# Mutating a nanobody against a bacterial DUF4242 domain-containing protein

Target, a bacterial DUF4242 domain-containing protein: MPTFMIVRDIPGASAMTEEQASQTVAMSEGTLTAMRGEGKDIAQERSFVVGDNIFCVYNASSAELIHEHSKRTGIPLTSVREVAGEIQHDTSGY

Starting nanobody (both chains are numbered sequentially, without antibody numbering): QVQLVETGGGLVQPGGSLRLSCAASGFDFDLSMFGWARQVPGKGLEWVSYIFGNGVTLYQDSVKGRFTISRDNAKSTVYLQMNSLKPEDTAVYYCATAYYDDEDGKWKKSWGQGTQVTVSS

The two are predicted to dock like this:
Amino acid sequence: MPTFMIVRDIPGASAMTEEQASQTVAMSEGTLTAMRGEGKDIAQERSFVVGDNIFCVYNASSAELIHEHSKRTGIPLTSVREVAGEIQHDTSGY
Amino acid sequence: QVQLVETGGGLVQPGGSLRLSCAASGFDFDLSMFGWARQVPGKGLEWVSYIFGNGVTLYQDSVKGRFTISRDNAKSTVYLQMNSLKPEDTAVYYCATAYYDDEDGKWKKSWGQGTQVTVSS
């Protein structure tokens, strides 16, 4: 299943309280759960909040599902790009 | 045609209150994220507050506890209630939105024309 890098420009993203973040996460995952119940292959893998940006890694059968999730949640996205690959270092001796 | 129209600015004494309104049209209001930004004289544009479609709100530290963002989906309007106003709150306040454009399949941004808020004795 393809992997996508999503960038969201959300001013104030790093200022969210734990409670606010949890509420937004629950709404986002609830939407993903509903989409999977409709037979759509989409899942969140990881997300990182960096300053006023949120970088999300999703697995989905198409970029169109990423856009559908964004529309249904009202959480904007700036870009969606398919991940060409992952580079992993061996840091087990660190 | 996407439009954001701000009203409610004016002159107010320190400690006073104002309520800004932003009437939105031309897009799906319910699914859109809204914010207020301000242009302070001699400084750049800064974000003041945001409200998401699910009702979650964010505030800049300097306005927490004094300003409240809200939305009325039935009226397609966003509000900024500004209490305990200070001279440093003097700025042009802009309503902004991120909305989904169905024809382009993209999120787009739009800004209002701005409304002046002046806090002075």

All structures and effects on binding described here are computed, not measured by experiment.

## Leu31 to Ala, Tyr100 to Gln and Trp107 to Ile

Scoring Leu31 to Ala, Tyr100 to Gln and Trp107 to Ile together suggests poorer binding than the starting design. Originally, Leu31 in CDR1 and Tyr100 in CDR3 lie against target Lys71. Trp107, also in CDR3, hydrogen-bonds to target Ser70 and covers the loop from Gly74 to Leu77. The mutant cannot be placed reliably on the target. Losing two aromatic rings is a plausible cause, but the three effects cannot be separated. The starting design remains the running best.

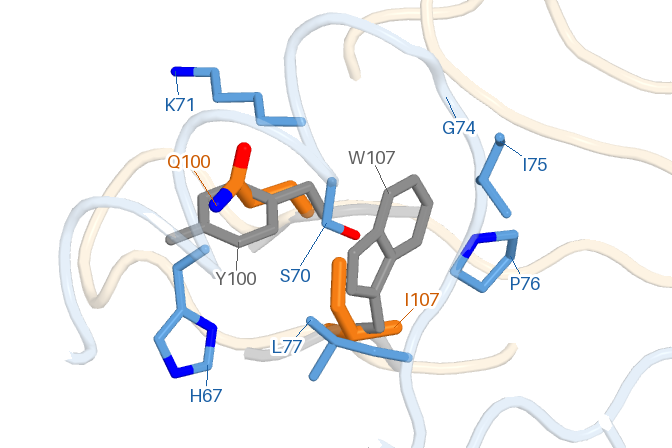
Trp107 to Ile and Tyr100 to Gln overlaid on the earlier pose near target Ser70, Lys71 and Pro76, with old side chains gray, new ones orange and target residues blue. These views use one predicted model apiece and draw its polar contacts as dashes; a bond that most other predictions lack is treated as absent in the text.

## Asp30 to Ser

Asp30 to Ser is evaluated for its effect on binding, and the predicted call is neutral. Neither side chain at this CDR1 position keeps a steady contact with the target, so the lost negative charge probably has little to act on. Asp30 stays.

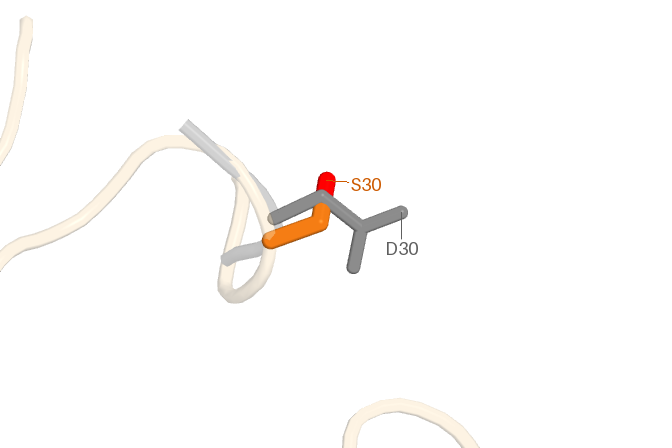
Asp30 to Ser, with no target residue close enough to draw.

## Leu31 to Gly, Met33 to Ala and Glu103 to Asp

Here's the takeaway for Leu31 to Gly, Met33 to Ala and Glu103 to Asp: predicted binding holds steady. Gly31 gives up leucine's contact with target Lys71 and only grazes Gly74. In CDR1, Ala33 still meets target Pro76, so a methyl group appears sufficient there. Position 103 in CDR3 has no lasting contact in either form, while binder Tyr50 picks up target Ile10. None of the three mutations is kept.

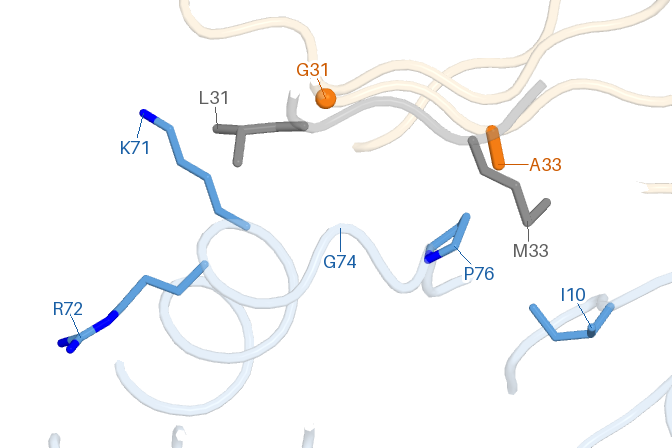
Met33 to Ala and Leu31 to Gly near target Ile10, Lys71, Gly74 and Pro76.

## Gly105 to Glu

Introduced into the binder, Gly105 to Glu gives a predicted affinity that is conserved. This CDR3 glycine only brushes target His67, and glutamate finds no stable partner. The added charge probably faces solvent, and the running best is unchanged.

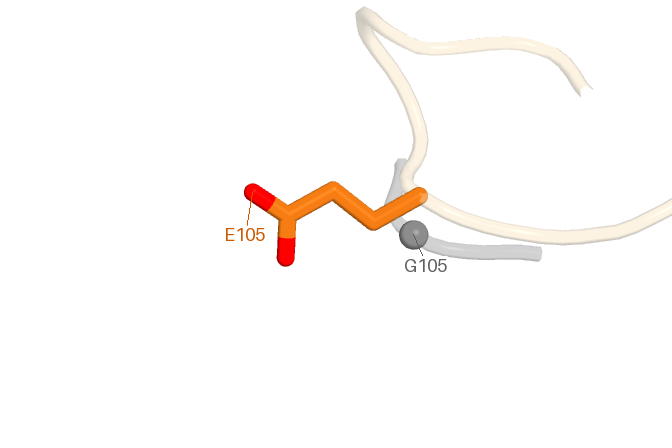
Gly105 to Glu, with no target residue near enough to show.

## Leu58 to Asp

Scoring Leu58 to Asp suggests unchanged binding. In CDR2, leucine makes a hydrophobic contact with target Met16. Aspartate instead sits against target Ala21 and Gln23, hydrogen-bonding to Thr24 and to the backbone of Gln23 and Thr24.

Elsewhere, binder Tyr50 gains target Ile10 and Met16, and binder Phe52 gains target Ile75. However, binder Asn54 leaves target Met27, and target Lys71 loses both its contact with binder Leu31 and its salt bridge with binder Asp102. The gains and losses may cancel. Leu58 stays.

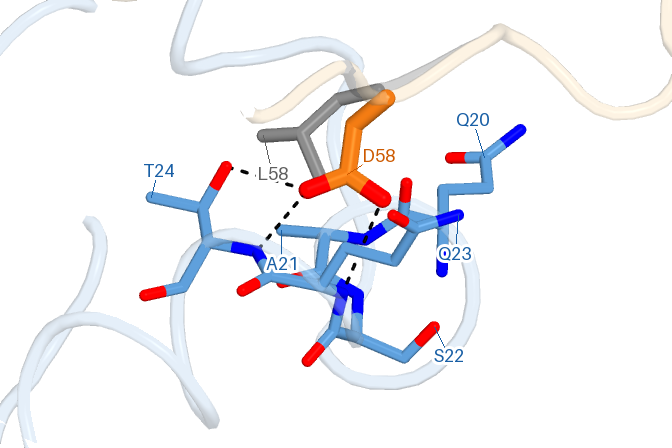
Leu58 to Asp beside target Gln20 to Thr24, with the old binder overlaid on the new pose.

## Phe52 to Leu

Phe52 to Leu is assessed, and the predicted effect on binding is favorable. The CDR2 phenylalanine rests on target Ile10, whereas leucine only skims Ile10 and Thr24. The gains appear in its neighbors: binder Asn54 now hydrogen-bonds to target Thr24 and, through a backbone interaction, to Gln23, while binder Val56 reaches target Gln20. Binder Leu31 loosens from target Lys71.

A smaller hydrophobic residue may let CDR2 settle closer to the target helix. This design becomes the running best.

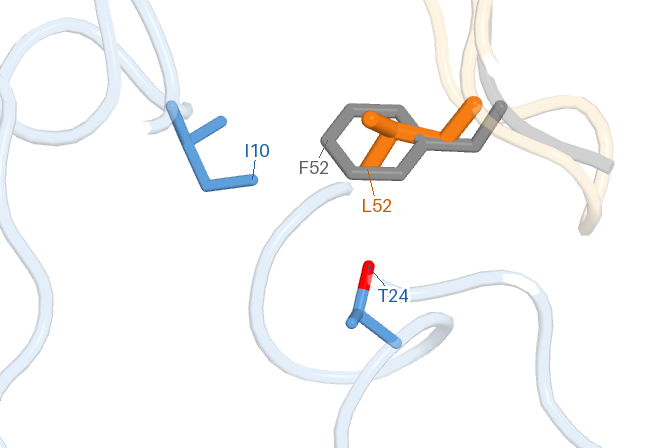
Phe52 to Leu with target Ile10 and Thr24.

## Tyr100 to Lys

The takeaway for Tyr100 to Lys is that predicted binding deteriorates sharply. Tyrosine lies against target Lys71, and with lysine in its place no dependable pose emerges. An aromatic ring suits the long hydrocarbon stem of a lysine, whereas this mutation removes the ring and could bring two positive charges together. Tyr100 is retained.

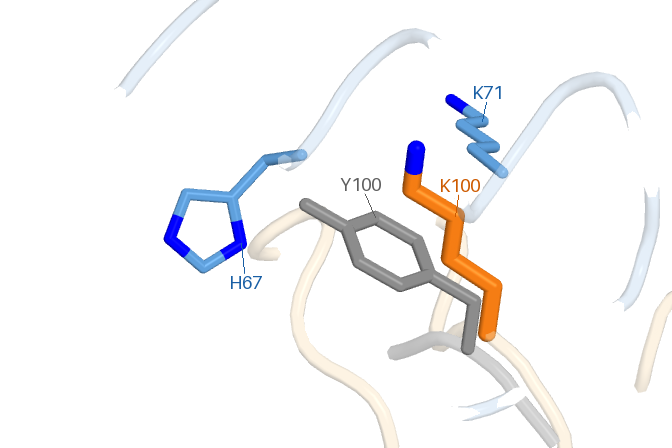
Tyr100 to Lys overlaid on the earlier pose, near target His67 and Lys71.

## Leu31 to Lys

Placed in the running best, Leu31 to Lys gives a predicted affinity that is improved. Leucine here makes only glancing contact with target Lys71, Arg72 and Gly74. Lysine hydrogen-bonds to the backbone of target Arg72, and binder Leu58 adds a contact with target Gly12.

Arg72 lies near the end of a helix, where backbone carbonyls are often free to accept a hydrogen bond. That may explain why a lysine fits despite the positive target side chains nearby. Lys31 is carried forward.

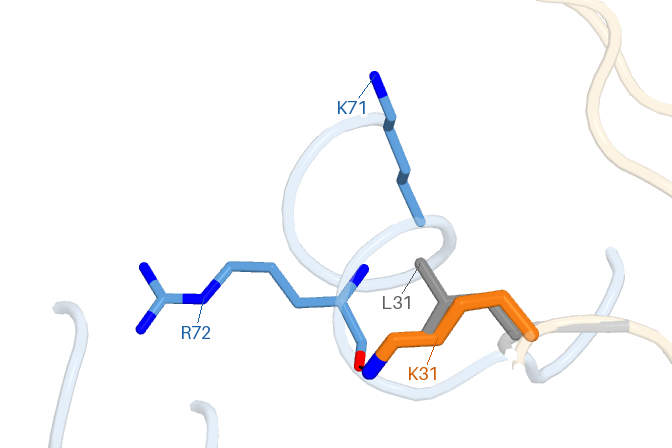
Leu31 to Lys with target Lys71 and Arg72.

## Asn54 to Phe and Leu58 to His

Scoring Asn54 to Phe with Leu58 to His suggests poorer binding. In CDR2, Phe54 gives up asparagine's hydrogen bonds to target Gln23 and Thr24, keeps Met27, and lies against Thr24 and Ile75. His58 trades leucine's contacts with target Gly12 and Met16 for one with Ala15.

Binder Trp47 also leaves target Gly12, though binder Met33 and Tyr50 gain target Pro11 and Ile10, respectively. Either mutation could account for the decline, and the pair is dropped.

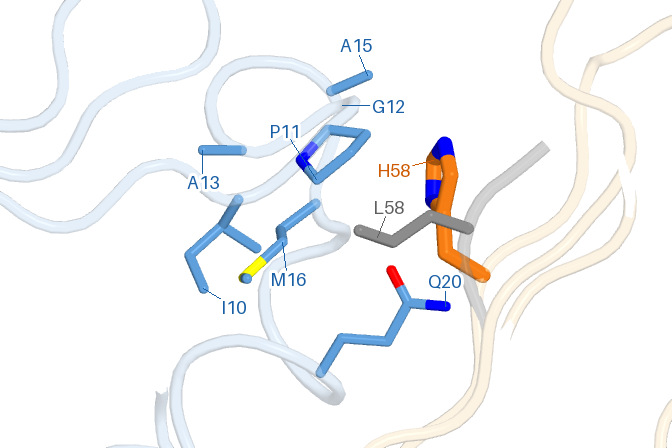
Leu58 to His near target Gly12, Ala15 and Met16.

## Gly105 to Asp

Gly105 to Asp is evaluated, and the computed call on binding is neutral. Like glycine, aspartate makes only marginal contact with target His67. As with glutamate, an acid here finds no salt bridge, and Gly105 stays.

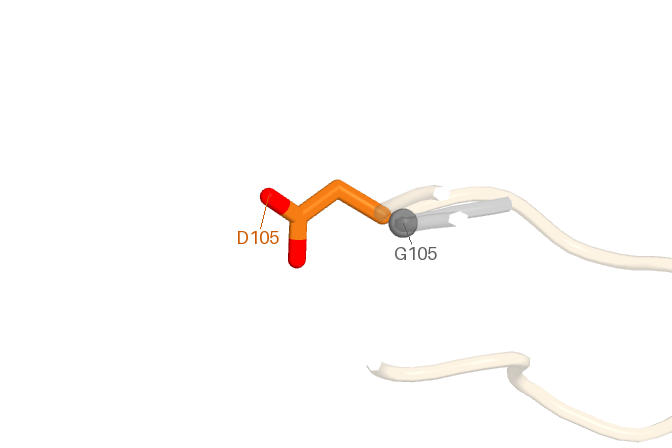
Gly105 to Asp, with no target residue within drawing range.

## Leu58 to Tyr and Tyr100 to Phe

For Leu58 to Tyr with Tyr100 to Phe, the takeaway is that predicted binding deteriorates. Phe100 keeps the ring against target Lys71. Tyr58 retains target Met16, loses Gly12, reaches Gln20 and hydrogen-bonds to Thr24 and its backbone.

The binder shifts on the target. Its Tyr59 and Lys109 add contacts with target Gln20 and Asp9, respectively, but its Lys31 and Asn54 lose their hydrogen bonds. The larger ring at 58 may be displacing the binder, although the missing hydroxyl at 100 could also matter. Neither mutation is kept.

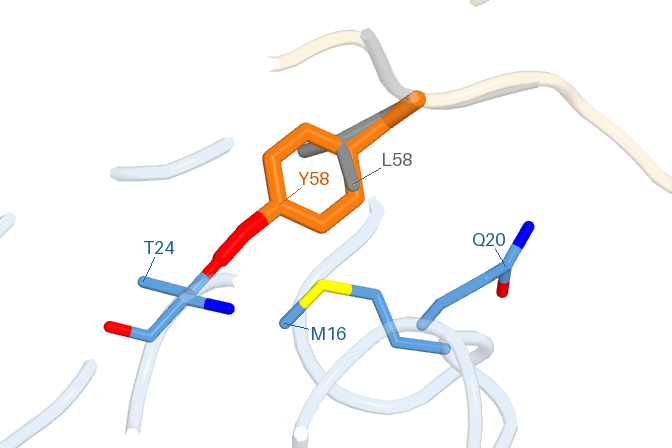
Leu58 to Tyr with target Met16, Gln20 and Thr24, the old binder overlaid on the new pose.

## Asn54 to Phe and Thr57 to Ala

Introduced together, Asn54 to Phe and Thr57 to Ala give a predicted affinity that is greatly improved. Phe54 loses the hydrogen bond to target Thr24 but keeps the backbone one to Gln23, and its ring spans Thr24, Met27 and Ile75. Next along CDR2, Ala57 preserves threonine's backbone hydrogen bond to target Gln20, which needs no particular side chain.

Covering a largely hydrophobic patch with a ring is a plausible source of the gain. Yet Phe54 also appears in the poorer design with His58, so context matters, and neither mutation here is tested alone. Both join the running best.

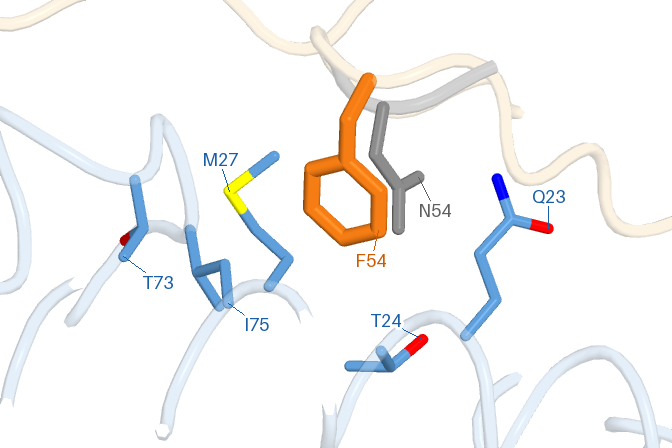
Asn54 to Phe among target Gln23, Thr24, Met27 and Ile75.

## Glu103 to Asp

Scoring Glu103 to Asp suggests unchanged binding. The mutation shortens a CDR3 side chain while keeping its charge, and neither version engages the target consistently. Glu103 stays.

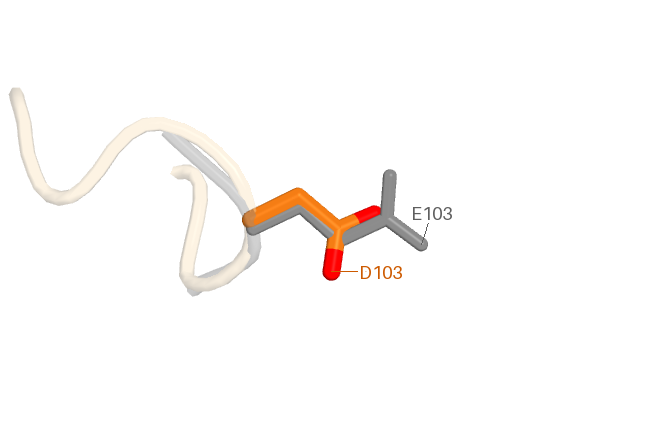
Glu103 to Asp, with no target residue close enough to appear.

## Lys109 to Arg

Lys109 to Arg is examined, and the predicted effect on binding is neutral. This CDR3 lysine forms a salt bridge with target Asp9, while arginine hydrogen-bonds to the backbone of the same residue. One polar contact seems to stand in for the other, and the running best is unchanged.

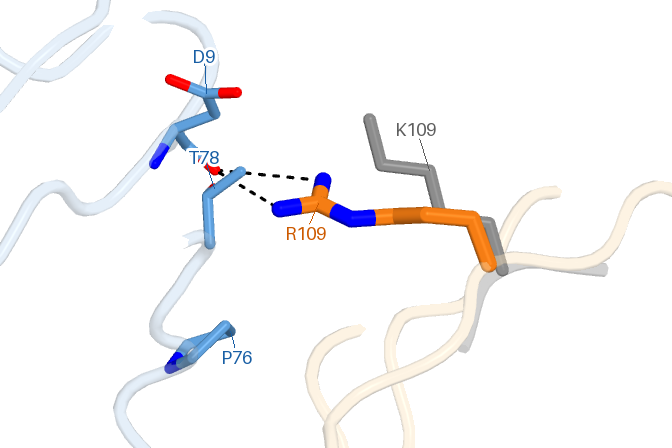
Lys109 to Arg near target Asp9, Pro76 and Thr78.

## Met33 to Ala, Gly53 to Ala and Lys109 to Arg

Here's the takeaway for Met33 to Ala, Gly53 to Ala and Lys109 to Arg: predicted binding improves. Ala33 keeps target Pro76. In CDR2, Ala53 meets target Gly74, where glycine had no steady contact. Arg109 exchanges the salt bridge with target Asp9 for a hydrogen bond to Thr78.

Binder Tyr50 and Leu52 close onto target Ile10, and binder Trp107 onto target Ser70, while binder Trp47 leaves target Gly12. Trimming one side chain and adding a methyl to another may make a snugger fit, but no single mutation can take the credit. All three are carried forward.

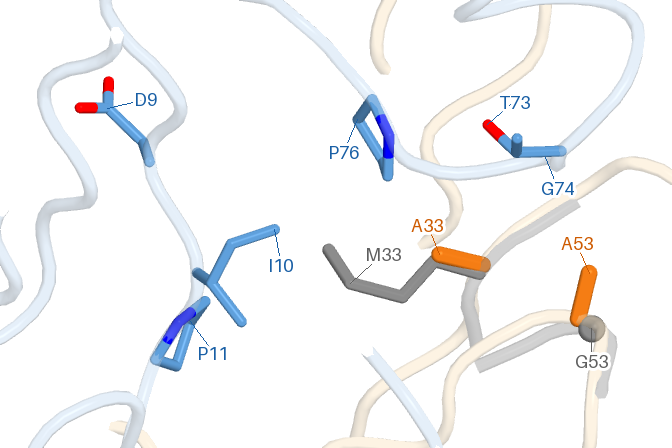
Met33 to Ala and Gly53 to Ala near target Ile10, Pro11, Gly74 and Pro76.

## Gly105 to Leu, Lys106 to Ser and Arg109 to Lys

With Gly105 to Leu, Lys106 to Ser and Arg109 to Lys in the binder, predicted affinity is conserved. Leu105 still only grazes target His67, and CDR3 position 106 has no persistent contact before or after. Lys109 swaps the bond to target Thr78 for the Asp9 salt bridge, and binder Trp47 regains target Gly12. Positions 105 and 106 appear too peripheral to matter much. The running best stands.

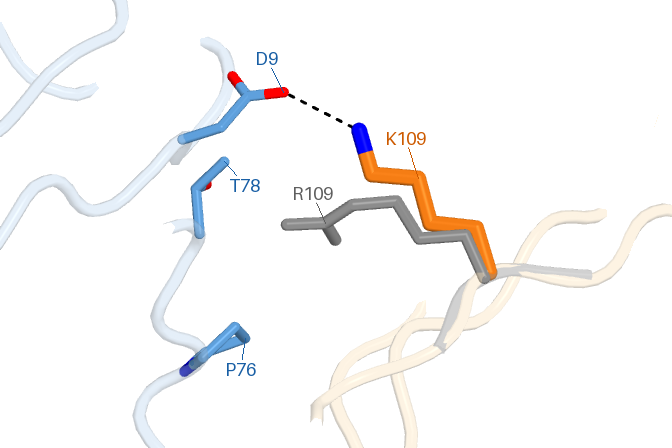
Arg109 to Lys with target Asp9, Pro76 and Thr78.

## Leu52 to Gly and Asp102 to Lys

Scoring Leu52 to Gly with Asp102 to Lys suggests much poorer binding. In the running best, Leu52 rests on target Ile10 and Asp102 in CDR3 forms a salt bridge with target Lys71. The mutant yields no trustworthy pose. Glycine could leave a cavity, and the reversed charge could repel target Lys71, but their shares are unknown. Both mutations are discarded.

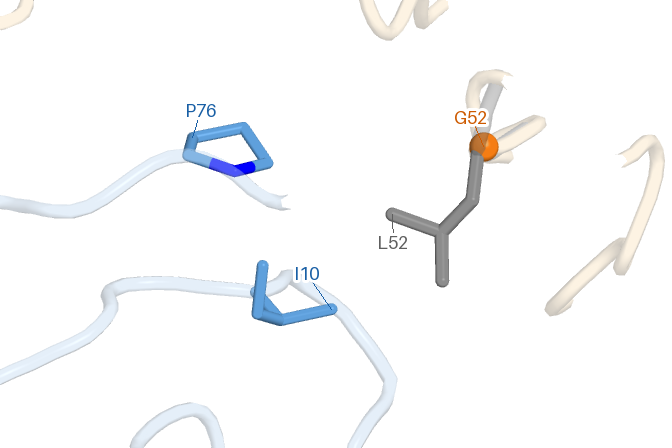
Leu52 to Gly overlaid on the earlier pose, near target Ile10 and Pro76.

## Arg109 to Lys

Arg109 to Lys is evaluated alone, and the predicted call on binding is neutral. The hydrogen bond to target Thr78 again gives way to a salt bridge with Asp9. Either basic residue seems to serve, which suggests that Arg109 contributes little to the earlier gain with Ala33 and Ala53. Arg109 stays.

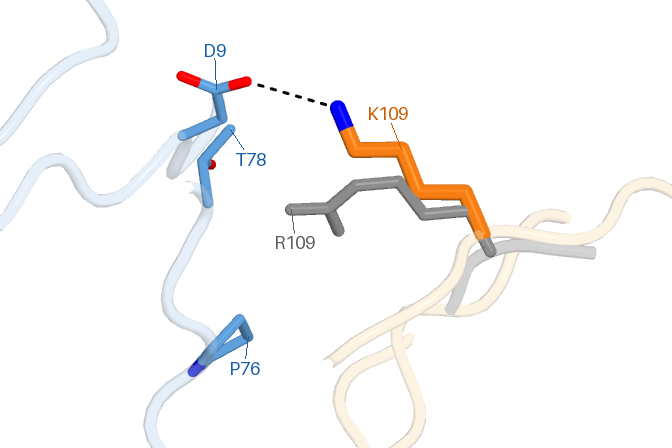
Arg109 to Lys beside target Asp9, Pro76 and Thr78.

## Trp107 to Met

The takeaway for Trp107 to Met is that predicted binding deteriorates. Tryptophan hydrogen-bonds to target Ser70 and covers it along with Gly74, Ile75, Pro76 and Leu77. Methionine touches only Ser70 and Pro76, without the hydrogen bond.

Binder Leu52 also loses target Ile10, and new contacts from binder Trp47, Tyr50 and Phe54 apparently fail to compensate. A flexible chain seems a poor substitute for the broad indole ring and its hydrogen-bond donor. Trp107 is retained.

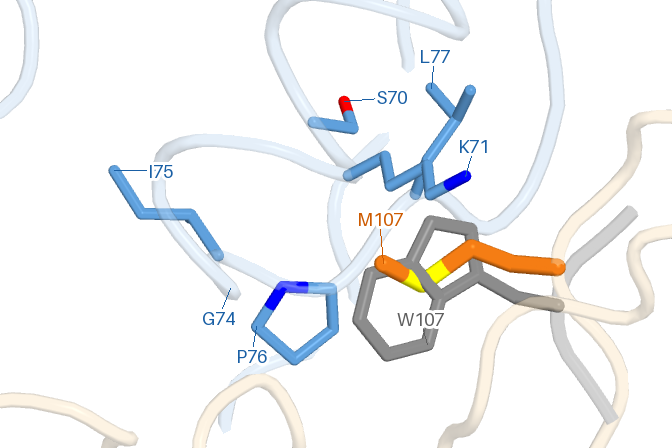
Trp107 to Met with target Ser70, Lys71 and Gly74 to Leu77.

## The overall best design

The overall best carries Leu31 to Lys, Met33 to Ala, Phe52 to Leu, Gly53 to Ala, Asn54 to Phe, Thr57 to Ala and Lys109 to Arg. It is predicted to bind far better than the starting design, with a confidently modelled interface.

Its sequence: QVQLVETGGGLVQPGGSLRLSCAASGFDFDKSAFGWARQVPGKGLEWVSYILAFGVALYQDSVKGRFTISRDNAKSTVYLQMNSLKPEDTAVYYCATAYYDDEDGKWKRSWGQGTQVTVSS

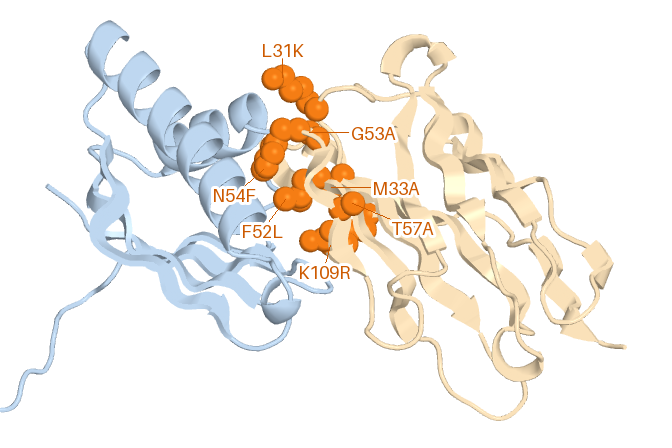
The whole complex, with the target pale blue, the binder pale orange and side chains that differ from the start as orange spheres.

## What this target wants from a binder

In CDR3, the predictions favor tryptophan at 107 over target Ser70 and the Gly74 to Leu77 loop, with Tyr100 and an acidic residue at 102 attending to target Lys71. Either lysine or arginine serves at 109. In CDR1, they favor lysine at 31, reaching the backbone of target Arg72, and accept alanine at 33 against target Pro76.

In CDR2, they favor leucine over phenylalanine at 52, beside target Ile10. As parts of combinations, they favor Phe54 across target Thr24, Met27 and Ile75, with alanines at 53 and 57. No tested replacement improves on Leu58 at target Gly12 and Met16. Binder Trp47 and Tyr50 cover target Pro11 but are untested, while the mutations at binder positions 30, 103, 105 and 106 make little difference.

The predictions argue against lysine at 100 and a smaller side chain at 107. Less certainly, because these appear only alongside other mutations, they also disfavor histidine or tyrosine at 58, glycine at 52 and a positive charge at 102.